The target is the UPF0033 domain-containing protein from unclassified Candidatus Omnitrophota.

Target sequence: MTGMQDAAVMTVDVRDMTCAQALAVVARAISHRANGQRLHVLYNAQDVKRDLMVWAADRGVKMSEAGPDRLQVHR

Starting antibody Fv, numbered sequentially along each chain: VH: QVQLVQSGAEVKKPGASVKVSCKAFGYTFTSYRMHWVRQAPGQGLEWVGWIDPSDGGTNYAQKFQGRVTMTRDTSISTAYMELSRLRSDDTAVYYCARTVGSKSDPEIWGQGTMVTVSS VL: DIQMTQSPSSVSASVGDRVTIACRASESIGFLLNWYQQRPGKAPQLLIYAASILASGVPSRFSGSGSGTDFTLTINSLQPEDFATYYCQQEFGLPLTFGGGTKLEIK

Modelled complex:
Amino acid sequence: MTGMQDAAVMTVDVRDMTCAQALAVVARAISHRANGQRLHVLYNAQDVKRDLMVWAADRGVKMSEAGPDRLQVHR
Amino acid sequence: QVQLVQSGAEVKKPGASVKVSCKAFGYTFTSYRMHWVRQAPGQGLEWVGWIDPSDGGTNYAQKFQGRVTMTRDTSISTAYMELSRLRSDDTAVYYCARTVGSKSDPEIWGQGTMVTVSS
Amino acid sequence: DIQMTQSPSSVSASVGDRVTIACRASESIGFLLNWYQQRPGKAPQLLIYAASILASGVPSRFSGSGSGTDFTLTINSLQPEDFATYYCQQEFGLPLTFGGGTKLEIK
Repeated sequence: MTGMQDAAVMTVDVRDMTCAQALAVVARAISHRANGQRLHVLYNAQDVKRDLMVWAADRGVKMSEAGPDRLQVHR
Repeated sequence: QVQLVQSGAEVKKPGASVKVSCKAFGYTFTSYRMHWVRQAPGQGLEWVGWIDPSDGGTNYAQKFQGRVTMTRDTSISTAYMELSRLRSDDTAVYYCARTVGSKSDPEIWGQGTMVTVSS
Repeated sequence: DIQMTQSPSSVSASVGDRVTIACRASESIGFLLNWYQQRPGKAPQLLIYAASILASGVPSRFSGSGSGTDFTLTINSLQPEDFATYYCQQEFGLPLTFGGGTKLEIK
């Protein structure tokens, strides 16, 4: 089922978190979302962005930039 | 307003089945997994499983595997949990929960459904 | 399965006190630890997720700390509405598991 144009976007905010906290929060959101749910991640630290991108690649999670200070997690 | 409303209390005999419903209001039902958690009287919380309402996929705790079935009807934004071959130690309050827990997407629990199994 | 052990099983304290509740996991769960509050007759409510992050609407007198296997919930300046049972819960692995609970009684 592809409700991409109509699906609500789940947004998690990891600004001002440590890398370890941000990873935990994002992993949690992914594990609780329905398949096909769009997920955006708000960040404000480059080391957090880098660690999230590395973590996602290592686990086969599709993650890309969705604008300034925002990542998106695909399904 | 976002809420989950569950069906009413049930009294069942051992060996029967029960089907509890959980209707979602105020959010896109198919965007979030729905968890089921139970609590026996005076006891702690026990996870039963989850359903993905977008595709009907499920994951059950091993102790319920073979006795629990989780389904949903996306046209009425409702999740169901059916537990079969009931026994007295299945007496509990059964909760549904949307378990996202972010500042912008709060975790929401239903009010609970008491299922009493007695002869 | 990952066992979660809470201590103490109950605690009695006065309004204004600082209360600390411990939770230990049987294996490392990183930061994937939630705390729930359950008032009598009500569904649980998420207080803290990812070990230390307050859920929406939760007062700042609640705080969480820890990682790996040892976690702590702290309530500063205890209020009458904090009378409840508190559960830790891991979400590192399936099945999701809860601690046995800590009942907080106000003197």

All structures and binding effects described here are computed, and none has been measured.

The first candidate combines heavy-chain S31Y with light-chain A50F and is predicted to bind far worse than the starting design, which remains the reference. Heavy-chain S31 in CDR-H1 hydrogen-bonds to target Q37 and, backbone to backbone, to target A34, while light-chain A50 in CDR-L2 grazes target A24 and V25. Aromatic rings may crowd these sites, but without a reliable model of the new complex, neither replacement can be singled out.

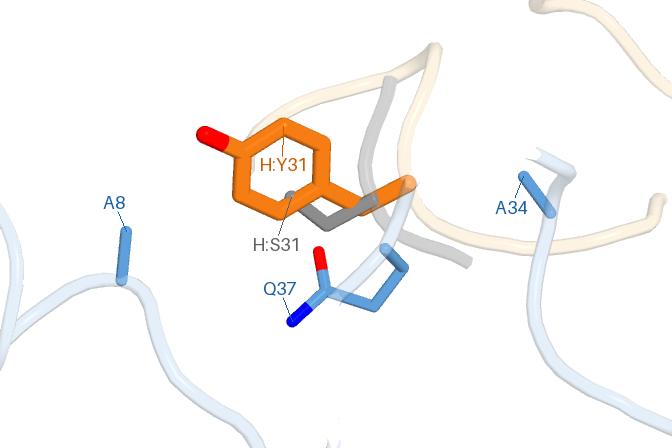
Heavy-chain S31Y near target A8, A34 and Q37, with the old side chain in gray, the new one in orange and target residues in blue. Throughout, dashed lines are the polar contacts of just the one model drawn; the discussion ignores those that don't recur across predictions.

Heavy-chain G101K together with light-chain A50S is predicted to destabilize the complex severely. Heavy-chain G101, in CDR-H3, only brushes target R28, so a lysine there could bring like charges together. The serine meanwhile adds polarity beside nonpolar target A24 and V25. Both explanations are tentative because the candidate's pose is uncertain, and the pair is dropped.

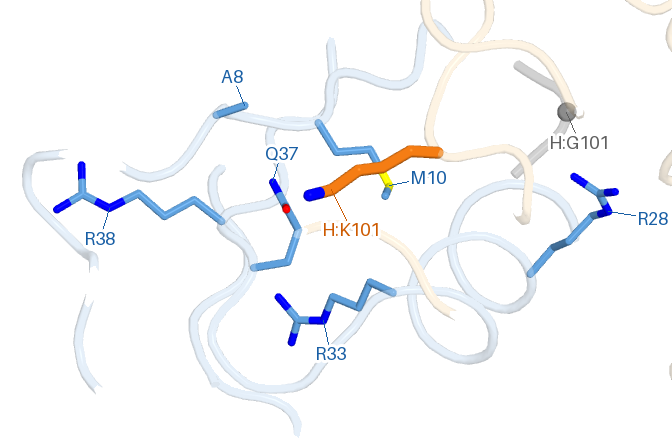
Heavy-chain G101K, laid onto the reference pose near target M10, R28 and R33.

With heavy-chain T28Y and R33S, both in CDR-H1, predicted binding is much worse, and the reference stands. Heavy-chain T28 hardly reaches target A8. Heavy-chain R33, by contrast, rests against target H32 and R33 and hydrogen-bonds to the target backbone from S31 through R33. Serine is probably too short to do the same work, although no dependable pose is available to confirm this.

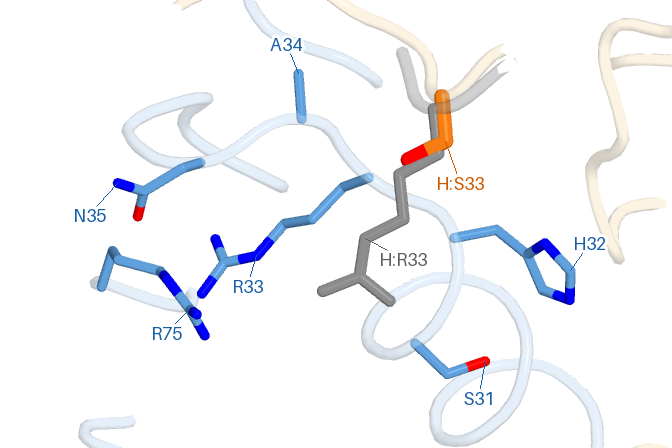
Heavy-chain R33S beside target S31, H32, R33, A34 and N35.

The CDR-H3 replacements heavy-chain T99P and V100L are predicted to stabilize the complex. Proline gives up threonine's hydrogen bonds to target H32 and lies against that residue instead. Leucine keeps the backbone hydrogen bond to target R28, and the side-chain packing shifts from target M10 to R28. Elsewhere, light-chain L32 gains contact with target A27 and R28, while heavy-chain E107 loses its salt bridge to target R28. Closer packing, perhaps with a stiffer loop, seems to outweigh the lost polar contacts, though the credit belongs to the pair. This candidate becomes the reference.

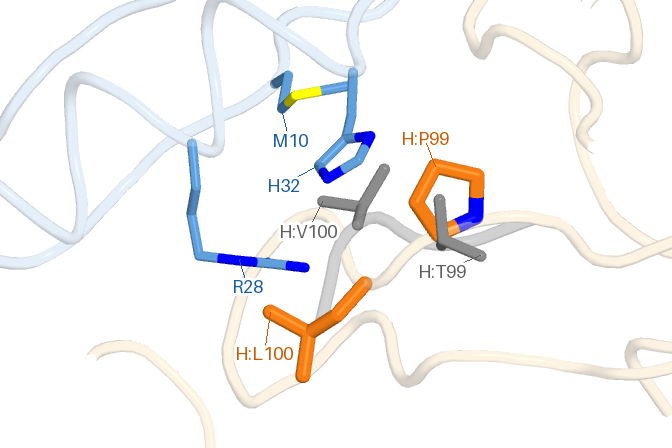
Heavy-chain T99P and V100L with target M10, R28 and H32.

A candidate carrying light-chain F31L, in CDR-L1, is predicted to bind better. Phenylalanine meets only target A20, whereas leucine settles against A20, Q21 and A24 along the target helix. A branched, flexible side chain plausibly follows this surface more closely than a flat ring does. The gain comes even though light-chain L32 loses its contacts with target A27 and R28, and F31L joins the reference.

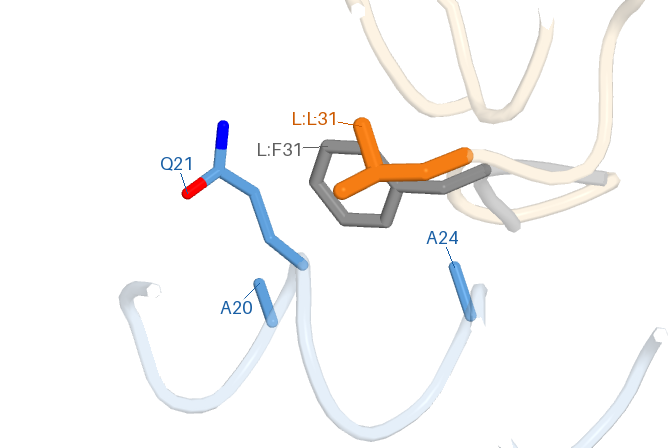
Light-chain F31L beside target A20, Q21 and A24.

Pairing light-chain A50V with light-chain E91V is predicted to destabilize the complex greatly, so neither is kept. Light-chain E91, in CDR-L3, lies against target R28, forms a salt bridge with it and hydrogen-bonds to target H32. Valine can make neither polar interaction, which is a likely cause. Added bulk at light-chain position 50 could also contribute, and the new complex is too uncertain to separate the two.

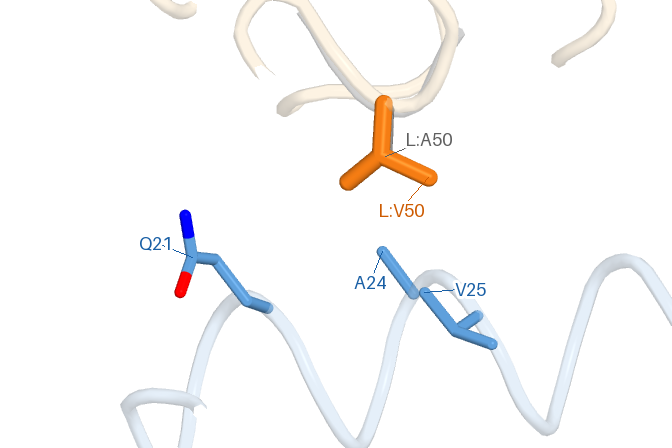
Light-chain A50V near target Q21, A24 and V25.

Heavy-chain R33W and light-chain L32W give a candidate that is predicted to bind far worse and is set aside. No convincing pose emerges. Tryptophan is unlikely to reproduce the arginine's hydrogen bonds, which in the current reference also reach target N35. It may also be too large for the spot where light-chain L32 meets target A24.

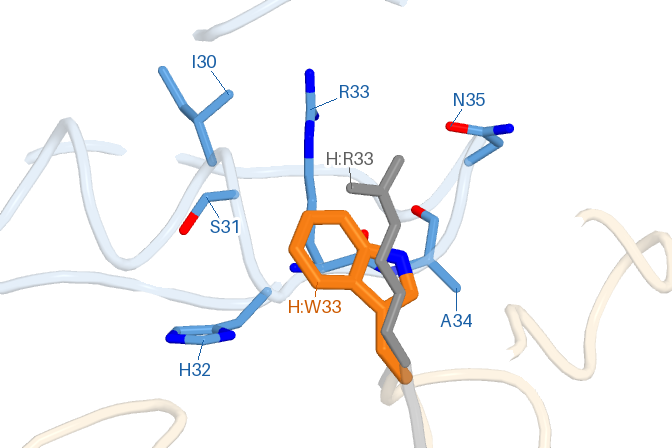
Heavy-chain R33W, overlaid on the reference pose beside target residues I30 through N35.

When heavy-chain S31W accompanies light-chain E91W, the prediction is a large destabilization, and the reference is unchanged. The first replacement puts a bulky ring where serine bonds to target Q37, and the second removes the negative charge facing target R28. Either could be costly, but the antibody cannot be placed reliably enough to tell.

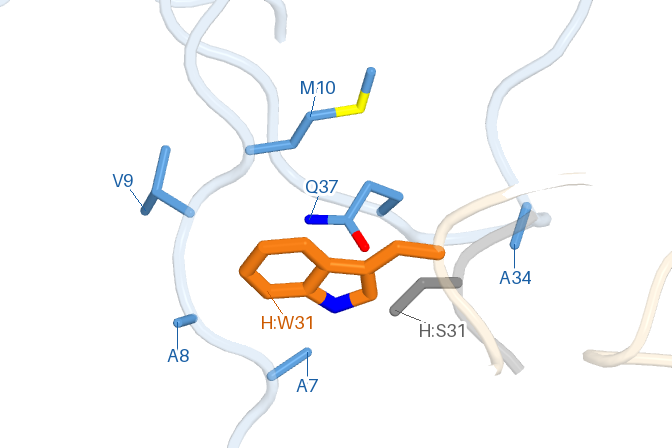
Heavy-chain S31W with target A8, M10, A34 and Q37.

On its own, light-chain Y49R is predicted to make binding much worse. This framework tyrosine leans on target R28, and an aromatic ring is a good partner for arginine's flat, positively charged end. Another arginine would probably repel it instead. The new contacts cannot be trusted, but the single replacement shows that a position outside the CDRs can matter greatly to the prediction. The tyrosine stays.

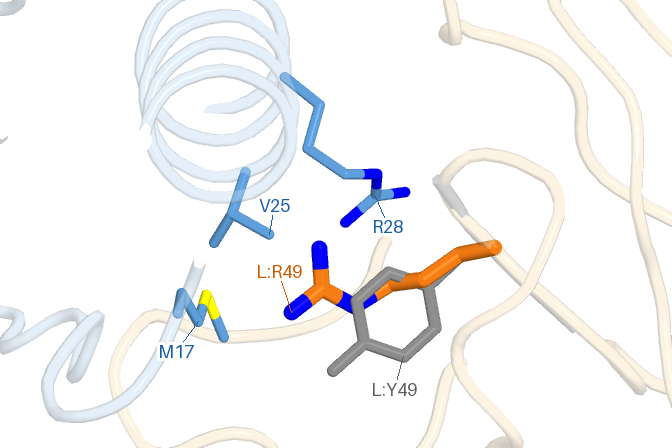
Light-chain Y49R, placed on the reference pose near target M17, V25 and R28.

Heavy-chain Y32R plus heavy-chain S54D leaves predicted binding about the same. The arginine in CDR-H1 contacts target M10 as the tyrosine does, and the aspartate in CDR-H2 hydrogen-bonds to the backbone of target G36 in place of N35. Heavy-chain S31 loses its bond to target Q37, and heavy-chain D52 no longer packs against target N35. These sites appear tolerant, although opposing effects could be cancelling. The reference is retained.

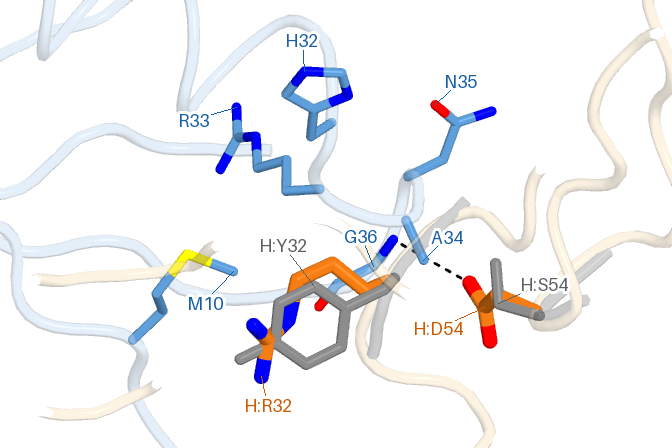
Heavy-chain Y32R and S54D with target M10, N35 and G36.

Heavy-chain R33K is predicted to have little effect on the stability of the complex. Lysine preserves the hydrogen bonds to the backbone of target S31 and H32, as well as the packing against target H32. It gives up the contacts with target R33 and N35, and heavy-chain D52 also loses some of its hold on target N35. A long, positive hydrogen-bond donor thus seems to supply what matters most here. With no gain, the reference keeps arginine.

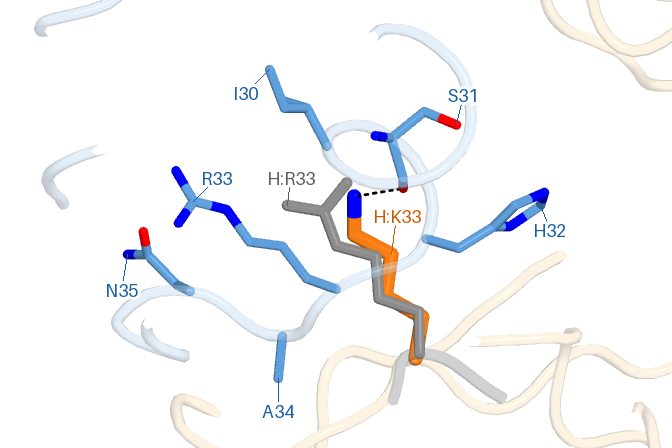
Heavy-chain R33K alongside target S31, H32, R33 and N35.

The combination of heavy-chain P99S and light-chain E91S is predicted to bind far worse and is not carried forward. Its pose is unresolved, but the replacements remove both the proline ring that meets target H32 and the carboxylate that engages target R28 and H32. Every candidate lacking light-chain E91 has fared badly, which suggests that this glutamate matters, though each also carries another replacement.

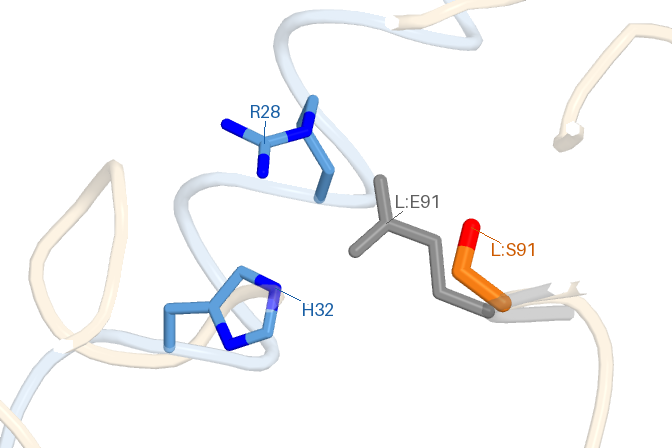
Light-chain E91S, superimposed on the reference pose with target R28 and H32.

For heavy-chain R33G alone, the complex is predicted to be sharply destabilized, so arginine again remains. Glycine could in principle keep the backbone-to-backbone bond with target H32, yet no credible pose results. Set beside the tolerated lysine, this points to a need for the side chain's reach and polar tip, although glycine may also loosen the loop.

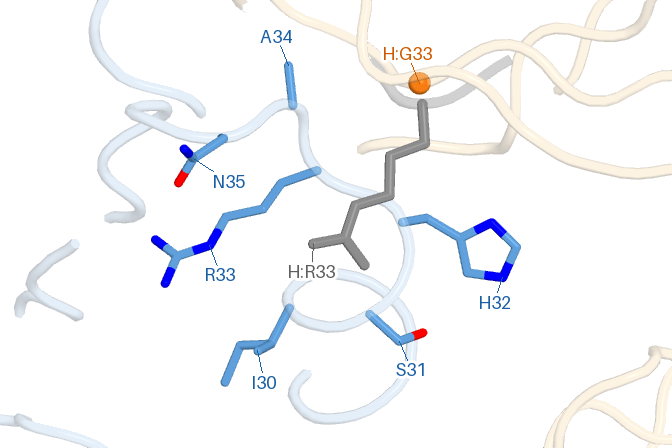
Heavy-chain R33G next to target residues I30 through N35.

Introducing heavy-chain D52I with heavy-chain L100K makes predicted binding much worse, and both are discarded. Heavy-chain D52, in CDR-H2, sits against target A34 and N35 and hydrogen-bonds to the latter's backbone and side chain, which isoleucine's side chain cannot do. Lysine adds a positive charge at a position whose backbone bonds to target R28. Lost hydrogen bonds and repulsion are both plausible, and the model is too uncertain to choose between them.

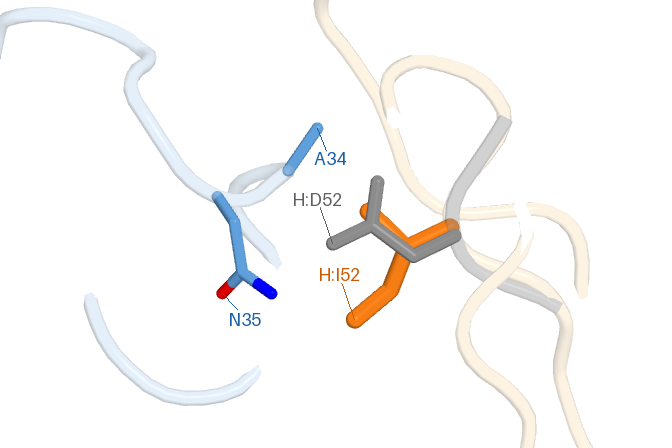
Heavy-chain D52I, laid onto the reference pose beside target A34 and N35.

Heavy-chain L100V with heavy-chain G101I is predicted to stabilize the complex. Valine, the starting residue at its position, retains the backbone hydrogen bond to target R28. Whereas glycine only skims target V12 in the reference, isoleucine nestles among target M10, A29, H32 and R33. Heavy-chain S102 also gains a hydrogen bond to the backbone of target T11. Filling this space with a nonpolar side chain is a plausible source of the gain, though the two replacements are not tested separately. Both enter the reference.

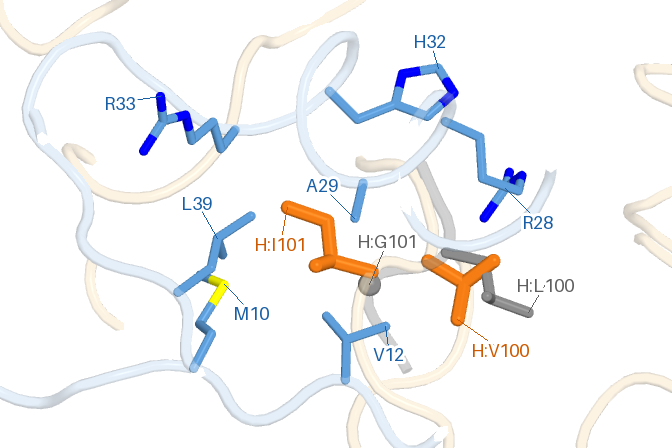
Heavy-chain L100V and G101I among target M10, V12, R28, A29, H32 and R33.

This candidate is the best overall and is predicted to bind far better than the starting design. It differs from the start by heavy-chain T99P, heavy-chain G101I and light-chain F31L, and its interface is modelled with confidence.

Final sequence: VH: QVQLVQSGAEVKKPGASVKVSCKAFGYTFTSYRMHWVRQAPGQGLEWVGWIDPSDGGTNYAQKFQGRVTMTRDTSISTAYMELSRLRSDDTAVYYCARPVISKSDPEIWGQGTMVTVSS VL: DIQMTQSPSSVSASVGDRVTIACRASESIGLLLNWYQQRPGKAPQLLIYAASILASGVPSRFSGSGSGTDFTLTINSLQPEDFATYYCQQEFGLPLTFGGGTKLEIK

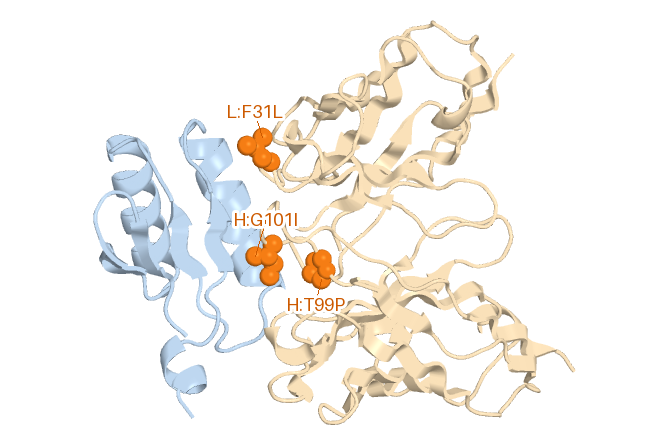
The whole final complex, with the target in pale blue, the antibody in pale orange and the side chains that differ from the start as orange spheres.

Against this target, the predictions favor polar anchors surrounded by well-fitted nonpolar side chains. Heavy-chain position 33 calls for a long, positive donor, arginine or lysine, to engage the target backbone around S31 and H32. Target R28 is best served by the aromatic light-chain Y49 and, judging from paired replacements, the acidic light-chain E91. Small polar residues at heavy-chain positions 31, 52, 54 and 55 hydrogen-bond to the target loop from A34 to Q37.

For packing, the favored design has leucine at light-chain position 31 along target A20, Q21 and A24, proline at heavy-chain position 99 against target H32, and isoleucine at heavy-chain position 101 between target M10 and the end of the helix. Heavy-chain position 100 keeps its backbone bond with either valine or leucine.

The predictions argue most directly against removing the side chain of heavy-chain R33 or putting arginine at light-chain position 49. With less certainty, because the replacements come in pairs, they also disfavor lysine near target R28, the loss of heavy-chain D52 or light-chain E91, departures from alanine at light-chain position 50, and bulky rings at heavy-chain positions 31 and 33 or light-chain position 32.